# Side-chain swaps in an antibody against an archaeal mechanosensitive channel

The starting design was an antibody Fv, a pair of heavy-chain and light-chain variable domains, modelled against a mechanosensitive ion channel from a Methanosarcinales archaeon. The target sequence may represent just one domain of the channel.

Target: MGAVALAVKDALGDAVAGISLLVDRHFNIGEEIETMKYKGEIIDVTLRKTRLKIDDGTIVVLPNGKIDSSGWVLHEKDTDTDT

Starting design: VH: QVQLPESGPRLVKPSETLSLTCSVSGESISDGFYFWTWIRQHPGKGLEWIGNIDDSGSTFYSPSLKTRLTISIDTSKNQFYLRLNSATAADTAVYYCARLDLDYDDDYGPYSAIDVWGQGTTVTVSS VL: DIVMTQSPLSLPVTPGEPASISCRSSQSLQFTPNNTDLDWYLQKPGQSPQLLIYLVSGRFSGVPDRFSGSGSGTYFTLKISRVEAEDVGVYYCMQDRERPYTFGQGTKVEIK

Folding the sequences together gives this model.
């Protein structure tokens, strides 16, 4: 009973706190961003979470609300596509 | 109260591996948004950041040490570790473990700072 | 790498007088318009470093208000309005804007 109410409250709080991210035209899959002392490429964005692929190939899962409150920087993409 | 005692051998022979353990007490190593950090201080000199690790095991190393350096974490033991291969006299220093805290202040907004330091352990690399 | 340069490296002071330490970075430490990643630490004799100032000017918990930080971009200042005997030690600025994180050389404050 309490665990369900806490889960719903947390999900709504994350979605509300992260709304400005979800509507920002530059916060998209493929963009290179820096936030929360990570620098990486956005590979997935859900209502509550964003997944960044960082330099060593690790995927870091960050709450959207935390990204919004911590601030983020868009970097010029550093892609060097090899054939 | 959070404490970060360092432990490991105080004397290391040249070419051998320098190994240190940081034991985190007073909190779980996974409880916040932290980077568990190693910093060293050479005799009579300033501070040098070595690297850090998050609780998921993502590592970040100083480029000058990267080829010899391994930082690892064991959340079940509440510990993180430093291994520095091929030690030389230039690695003689006081080694600190430290906590880089990512937090929020109502007045200043989001910040990061090293808010907890271990007491330091002196490691000497000598034949 | 971002180079942090402190001045002076040695600062003898008389108790009760002000002290000022500068720190210059080789690149801007600004992360966002409202966030600049510059911190100050004090290492008292025989002790580990301790946090004094975060985000250029934020005093860490328990730090007396005689300590103040200011600056922006690449130039920063730590001021002690009235130096006390307990303030002796080595002061370091540090940037965590970009890895590898780097410290200034340190400024040794001592009573003359």
């Amino acid at each position: 009973m309490g665990a369900v109410a806490l889960a719903v409250k947390d999900a709504l709080g994350d979605a509300v706190a992260g709304i400005s991210l979800l509507v920002d035209r530059h916060f998209n899959i493929g963009e290179e961003i820096e936030t929360m002392k990570y620098k990486g490429e956005i590979i997935d964005v859900t209502l509550r979470k964003t997944r960044l692929k960082i330099d060593d190939g690790t995927i870091v899962v960050l709450p959207n609300g935390k990204i919004d409150s911590s601030g983020w920087v868009l970097h010029e993409k550093d892609t060097d596509t090899d054939t | 109260q959070v404490q970060l005692p360092e432990s490991g051998p105080r004397l290391v022979k040249p070419s051998e591996t320098l190994s240190l353990t940081c034991s985190v007490s007073g909190e779980s190593i996974s409880d916040g948004f932290y980077f568990w950090t190693w910093i060293r201080q050479h005799p009579g000199k300033g501070l040098e950041w070595i690297g850090n690790i998050d609780d998921s095991g993502s590592t970040f190393y100083s480029p000058s040490l990267k080829t010899r350096l391994t930082i690892s974490i064991d959340t079940s033991k509440n510990q993180f570790y430093l291994r520095l291969n091929s030690a030389t006299a230039a690695d003689t220093a006081v080694y600190y473990c430290a906590r880089l805290d990512l937090d929020y202040d109502d007045d200043y907004g989001p910040y990061s700072a090293i808010d907890v330091w271990g007491q330091g352990t002196t490691v000497t690399v000598s034949s | 790498d971002i180079v942090m340069t402190q001045s002076p490296l040695s600062l003898p002071v008389t108790p009760g007088e002000p002290a000022s330490i500068s720190c210059r970075s080789s690149q801007s430490l600004q992360f966002t318009p409202n966030n600049t990643d510059l911190d100050w630490y004090l290492q008292k004799p025989g002790q580990s470093p301790q946090l004094l100032i975060y985000l250029v000017s934020g005093r860490f918990s328990g730090v007396p208000d005689r300590f103040s930080g200011s600056g922006s971009g690449t130039y920063f200042t730590l001021k002690i309005s009235r130096v006390e005997a307990e303030d002796v030690g080595v002061y370091y600025c540090m940037q965590d804007r970009e890895r590898p994180y780097t410290f200034g050389q340190g400024t040794k404050v001592e009573i003359k």

All structures and outcomes described here came from computation, and none was measured in an experiment. Residues are numbered sequentially along each chain, not by an antibody numbering scheme.

The antibody sat around a target loop containing Met36 and Lys37. Light-chain Asp37 and Asp96 formed salt bridges with that lysine, light-chain Arg99 hydrogen-bonded to its backbone, and heavy-chain Phe35, Leu102 and Ser112 also touched it. Next door, target Tyr38 met heavy-chain Phe35, Asp54 and Phe60.

Farther out, light-chain Phe31 lay against target Glu34, Gly71, Trp72 and Val73, while heavy-chain Phe33, Tyr104 and Pro110 reached the target helix bearing Lys66, Ser69 and Ser70. Each trial was built on and compared with the reference, meaning the best design so far.

## Trial 1: heavy-chain S58D/light-chain D96S

With S58D/D96S present, the antibody's hold on the target was predicted to loosen greatly. Heavy-chain Ser58 had only grazed target Ile54, Thr58 and Val60, whereas light-chain Asp96 had held target Lys37 through a salt bridge and a backbone hydrogen bond.

The variant could not be placed reliably, so its contacts were unknown. A charge beside a largely nonpolar patch may have been costly, or serine may have been too short to engage the lysine.

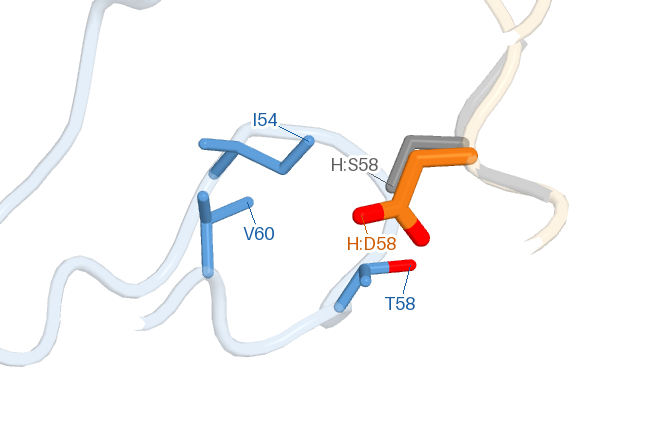
Heavy-chain S58D overlaid on the reference pose, with the old side chain in gray, the new one in orange, and target Ile54, Thr58 and Val60 in blue. In every panel, a dashed line is a polar contact in that particular model; the text counts only contacts that most of the models share.

## Trial 2: heavy-chain P110L/light-chain D96N

When the antibody took on P110L/D96N, its predicted engagement with the target was impaired. Heavy-chain Pro110 had rested against target Ser69 and Ser70, but leucine touched only Ser70, and heavy-chain Tyr104 also lost Ser69. Light-chain Asn96 kept the backbone hydrogen bond to target Lys37 and replaced the salt bridge with a neutral hydrogen bond, while heavy-chain Ser112 gained packing there. Either the thinner helix coverage or the altered lysine pairing could have been responsible.

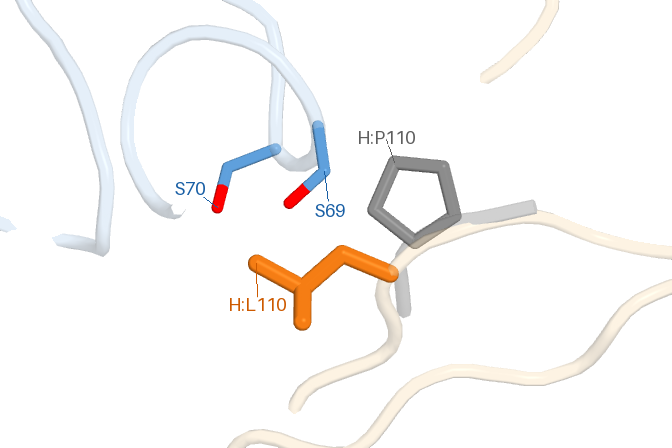
Heavy-chain P110L beside target Ser69 and Ser70.

## Trial 3: heavy-chain S112R/light-chain T32S

The computed interface for S112R/T32S was far worse than that of the reference. Heavy-chain Ser112 had hydrogen-bonded to target Lys37, and light-chain Thr32 had merely brushed target Trp72 and Val73. No dependable pose emerged. A bulky, positive arginine could both crowd and repel the lysine, although its effect was not tested separately.

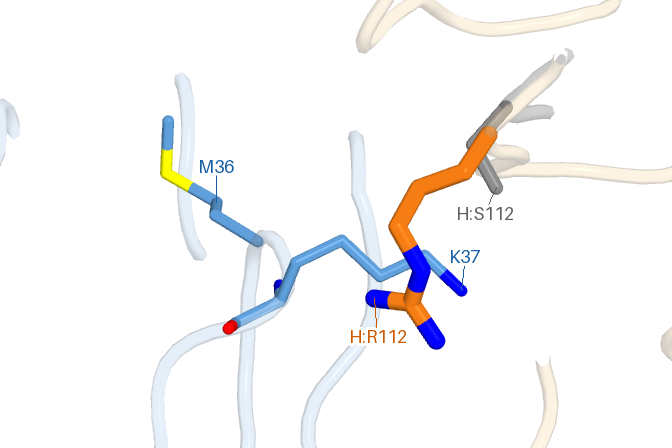
Heavy-chain S112R overlaid on the reference pose, near target Met36 and Lys37.

## Trial 4: light-chain F31I/D37Q

Benchmarked against the reference, F31I/D37Q ranked far lower for predicted binding. Light-chain Phe31 had spread its ring across target Glu34 and the stretch from Gly71 to Val73, and light-chain Asp37 had paired with target Lys37. The variant's placement was uncertain, but the chemistry suggested two possible losses: branched isoleucine lacks a flat face, and glutamine cannot form a salt bridge.

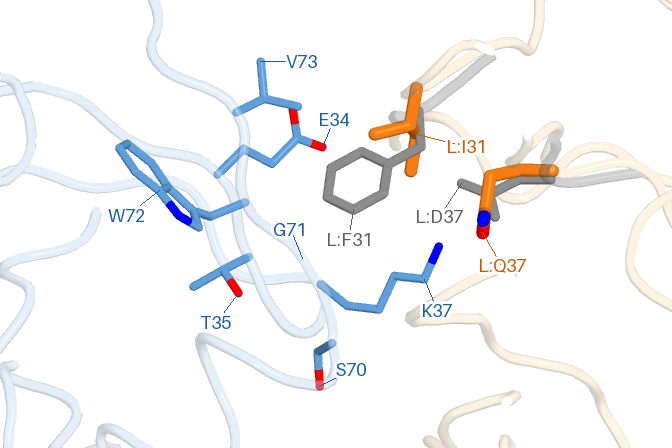
Light-chain F31I/D37Q overlaid on the reference pose, with target Glu34, Lys37, Gly71, Trp72 and Val73.

## Trial 5: heavy-chain L102Y/P110F

Modelled with the target, the L102Y/P110F variant appeared to be a much weaker binder. Heavy-chain Leu102 had leaned on target Met36 and Lys37, and heavy-chain Pro110 on target Ser69 and Ser70. The variant found no convincing position. Two aromatic rings may have overfilled this space, and removing proline may have relaxed the shape of CDR-H3, the third heavy-chain binding loop.

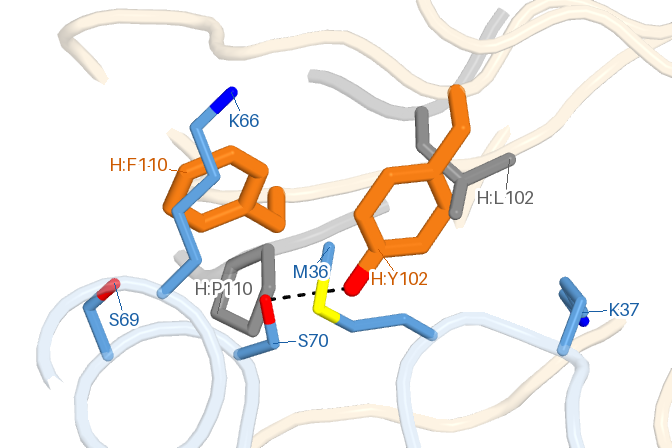
Heavy-chain L102Y/P110F with target Met36, Lys37, Lys66, Ser69 and Ser70.

## Trial 6: heavy-chain D54G/S58R

With D54G/S58R in place, the antibody's grip was expected to slacken sharply. Heavy-chain Asp54 had hydrogen-bonded to target Tyr38, while heavy-chain Ser58 had skimmed target Ile54, Thr58 and Val60. The new complex was too uncertain to read. Glycine has no side chain to accept the tyrosine's hydrogen bond, and arginine needs much more room than serine, so either swap could have hurt.

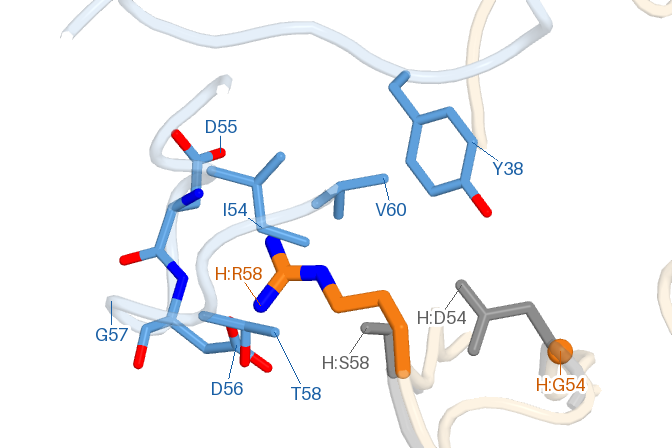
Heavy-chain D54G/S58R overlaid on the reference pose, near target Tyr38, Ile54, Asp56, Thr58 and Val60.

## Trial 7: light-chain F31L/D37N

Once the antibody carried F31L/D37N, its modelled engagement was severely impaired. As in trial 4, the swaps removed the ring beside target Trp72 and a negative charge beside target Lys37, and no trustworthy pose resulted. Asparagine is about the size of aspartate and leucine is still hydrophobic, which suggested that the charge, the ring or both mattered. The starting design remained the reference.

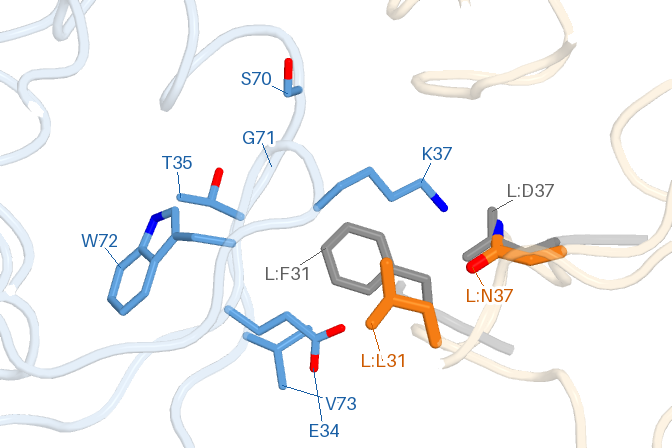
Light-chain F31L/D37N with target Glu34, Lys37, Gly71, Trp72 and Val73.

## Trial 8: heavy-chain F33M/Y104L

The predicted interface for F33M/Y104L was better than that of the reference. Heavy-chain Phe33 had touched target Met36, Pro63 and Lys66, whereas methionine kept only Met36. Heavy-chain Tyr104 had touched target Ser69, but leucine made no consistent contact.

Elsewhere in the heavy chain, Leu102 lost target Met36, Pro110 lost target Ser70, and Ser112 lost its hydrogen bond to target Lys37. However, heavy-chain Asp103 now lay against target Lys66 and formed a salt bridge with it. Removing one or both rings may have let this pair meet. Both swaps were carried forward into the new reference.

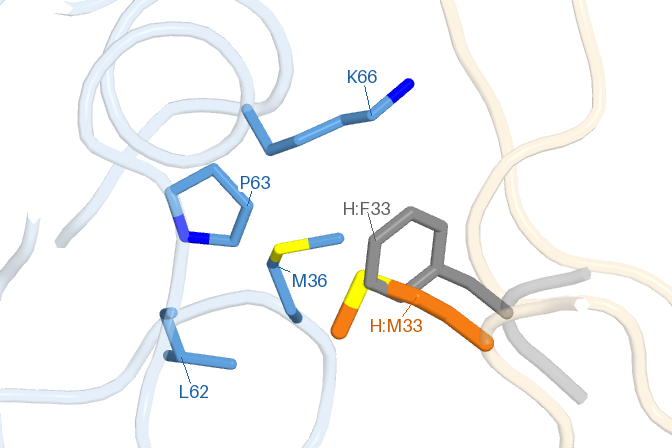
Heavy-chain F33M beside target Met36, Leu62, Pro63 and Lys66.

## Trial 9: heavy-chain D54Y/F60Y

Compared with the new reference, D54Y/F60Y ranked much lower for computed binding. Heavy-chain Tyr54 traded aspartate's hydrogen bond to target Tyr38 for packing against Tyr38, Ile54 and Thr58. Heavy-chain Tyr60 scarcely reached target Tyr38 and Ile54, where phenylalanine had packed.

New contacts from heavy-chain Ser58 to target Asp56 and from heavy-chain Leu102 to target Tyr38 did not compensate. The ring at heavy-chain position 54 may have displaced its neighbour while sacrificing a useful polar bond.

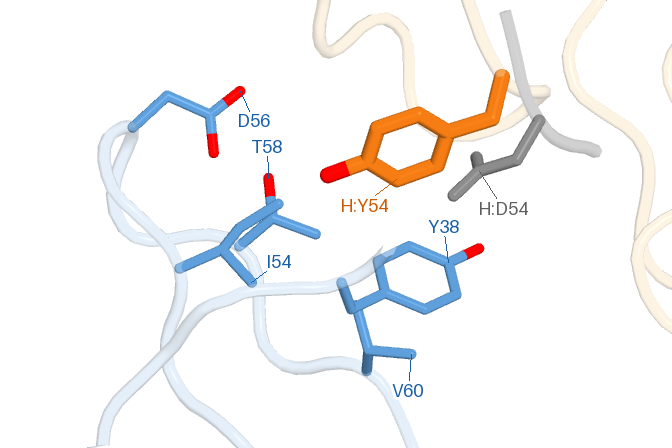
Heavy-chain D54Y with target Tyr38, Ile54, Asp56, Thr58 and Val60.

## Trial 10: heavy-chain D54E/light-chain Y101T

In the modelling, the D54E/Y101T variant seemed a far weaker binder. Heavy-chain Asp54 had hydrogen-bonded to target Tyr38, and light-chain Tyr101 had made only glancing contact with target Lys37. No reliable arrangement was found. Glutamate keeps the charge but may have been too long, while the lost tyrosine may have supported neighbouring antibody loops.

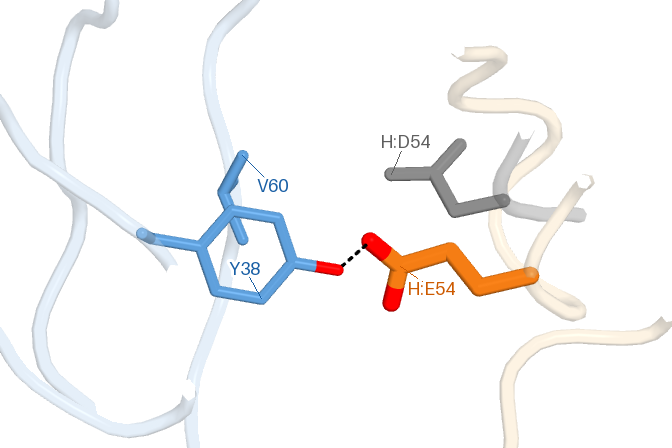
Heavy-chain D54E beside target Tyr38 and Val60.

## Trial 11: light-chain N35K/R97Y

With N35K/R97Y present, the antibody's hold was predicted to stay about the same. Light-chain Asn35 had hydrogen-bonded to the backbone of target Ser70, and lysine packed against that residue instead. Light-chain Arg97's salt bridge with target Glu34 gave way to a faint touch from tyrosine.

Light-chain Asp96 also gained packing against target Lys37, while light-chain Phe31 lost target Gly71. The two lost polar bonds may have contributed little, or gains may have offset losses. Neither swap was kept.

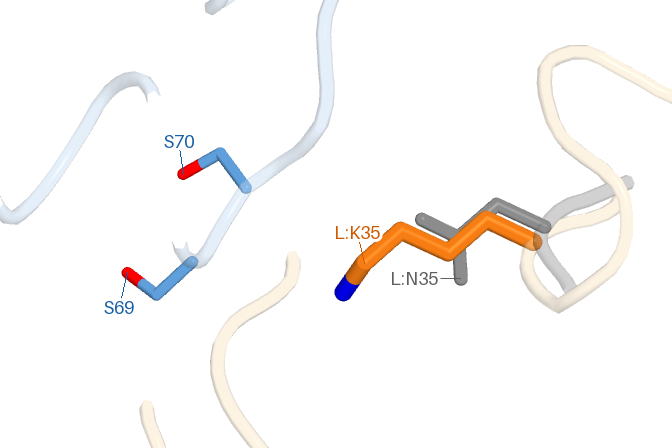
Light-chain N35K beside target Ser69 and Ser70.

## Trial 12: light-chain F31H/R97H

When the antibody took on F31H/R97H, its expected engagement was greatly impaired. The swaps replaced light-chain Phe31, which had covered the target patch around Trp72, and light-chain Arg97, the partner of target Glu34. The variant's pose was unresolved. Because trial 11 had tolerated losing that arginine, suspicion fell more on His31, whose smaller, polar ring may have suited the patch poorly.

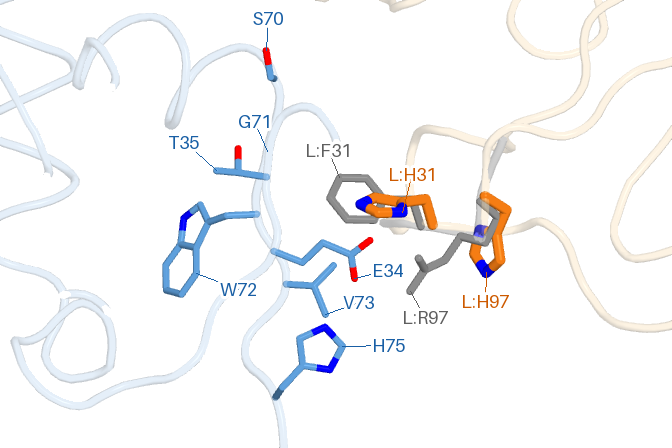
Light-chain F31H/R97H with target Glu34, Gly71, Trp72, Val73 and His75.

## Trial 13: heavy-chain D54E/L102K

The modelled interface for D54E/L102K was much poorer than that of the reference. Heavy-chain Glu54 kept the hydrogen bond to target Tyr38 and added packing. Heavy-chain Lys102 lay against target Lys37, as leucine had, and also hydrogen-bonded to Tyr38.

These contacts did not explain the drop. Placing a positive charge beside the target's lysine may have been costly, as may lengthening heavy-chain Asp54, a swap shared with trial 10.

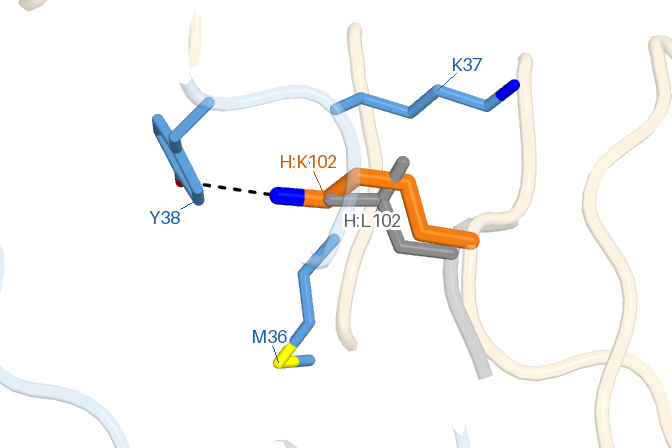
Heavy-chain L102K beside target Met36, Lys37 and Tyr38.

## Trial 14: heavy-chain D103Y/light-chain D96Q

Set against the reference, D103Y/D96Q ranked higher for predicted binding. Heavy-chain Tyr103 gave up the salt bridge with target Lys66 but still packed against it, reached Met36 and hydrogen-bonded to Ser69. Light-chain Gln96 kept the backbone hydrogen bond to target Lys37, exchanging its salt bridge for a hydrogen bond and packing. Heavy-chain Ser58 also gained a hydrogen bond to target Asp56.

Neither salt bridge therefore seemed indispensable. Tyrosine may have helped by spanning the target's loop and helix, and glutamine may have fitted along the lysine better than the shorter serine or asparagine. Their contributions could not be separated, and both swaps joined the reference.

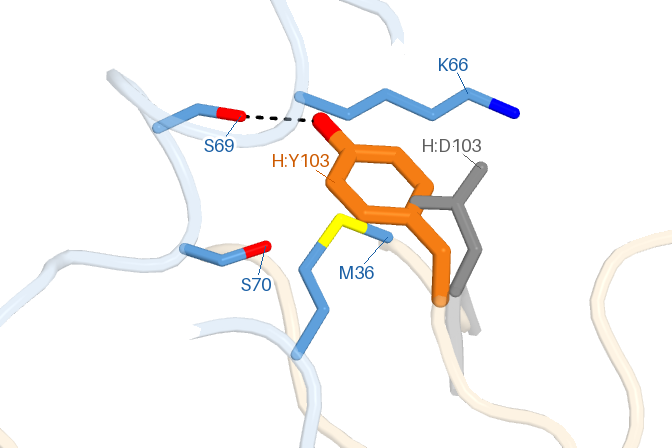
Heavy-chain D103Y, with the earlier antibody overlaid on the new pose, near target Met36, Lys66, Ser69 and Ser70.

## Trial 15: heavy-chain M33D/S58Y

Modelled in complex with the target, M33D/S58Y looked like a much weaker binder. Heavy-chain Met33, which in this reference touched both target Met36 and Pro63, became an aspartate salt-bridged to target Lys66. Heavy-chain Tyr58 replaced serine's hydrogen bonds to target Asp56 and Thr58 with packing against Ile54 and Thr58. Heavy-chain Tyr103 also lost its bond to target Ser69. The new contacts apparently could not repay the lost nonpolar cover and hydrogen bonds, and the swaps were dropped.

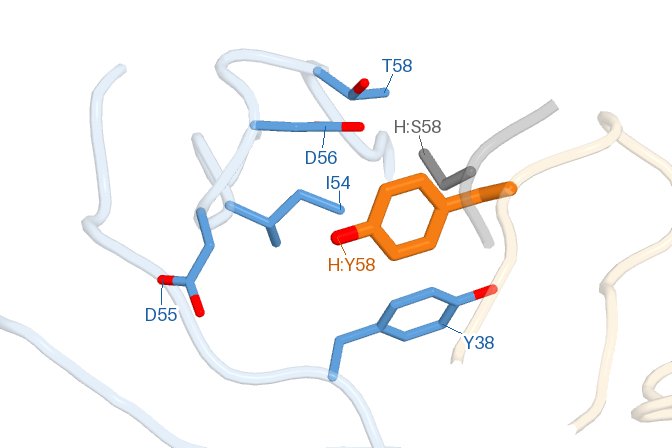
Heavy-chain S58Y with target Tyr38, Ile54, Asp55, Asp56 and Thr58.

## Heavy-chain F33M/D103Y/Y104L with light-chain D96Q

The best design overall came from trial 14 and included the swaps from trial 8. It ranked far above the start for predicted binding, with moderate confidence in its modelled interface.

Final design: VH: QVQLPESGPRLVKPSETLSLTCSVSGESISDGMYFWTWIRQHPGKGLEWIGNIDDSGSTFYSPSLKTRLTISIDTSKNQFYLRLNSATAADTAVYYCARLDLYLDDDYGPYSAIDVWGQGTTVTVSS VL: DIVMTQSPLSLPVTPGEPASISCRSSQSLQFTPNNTDLDWYLQKPGQSPQLLIYLVSGRFSGVPDRFSGSGSGTYFTLKISRVEAEDVGVYYCMQQRERPYTFGQGTKVEIK

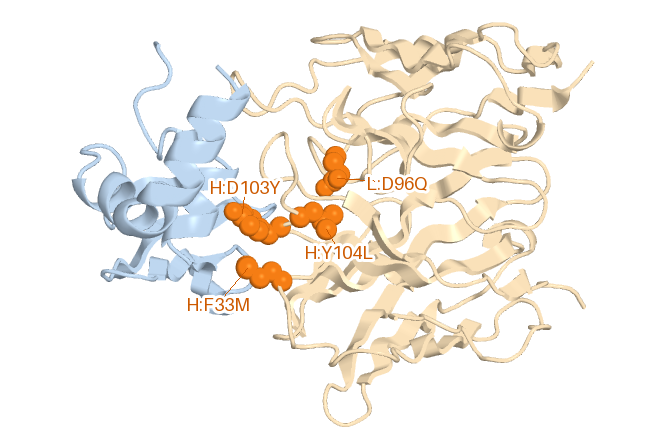
The whole final complex, with the target in pale blue, the antibody in pale orange, and heavy-chain F33M/D103Y/Y104L and light-chain D96Q as orange spheres.

## What this target wants from a binder

The predictions favored enclosing target Lys37 with an acid at light-chain 37, a long neutral amide at light-chain 96, a backbone bond from light-chain Arg99, and nonpolar packing from heavy-chain Phe35 and Leu102. Around target Tyr38, they favored heavy-chain Asp54 and Phe60, with a small, polar Ser58 bonding nearby. Light-chain Phe31 supplied a flat hydrophobic face for the patch around target Trp72. Toward target Met36 and the helix, the preferred heavy-chain combination was flexible Met33, aromatic Tyr103 and compact Pro110, accompanied by Leu104.

Because swaps came in pairs, the warnings about single positions remained inferences. The predictions disfavored designs that put positive charge or extra bulk at heavy-chain 102 or 112, enlarged heavy-chain 58 or 110, or replaced heavy-chain Asp54, light-chain Phe31 or light-chain Asp37. Light-chain 35 and 97 tolerated one joint change. Overall, the predictions favored close packing combined with hydrogen bonds, and an added salt bridge did not guarantee a better design.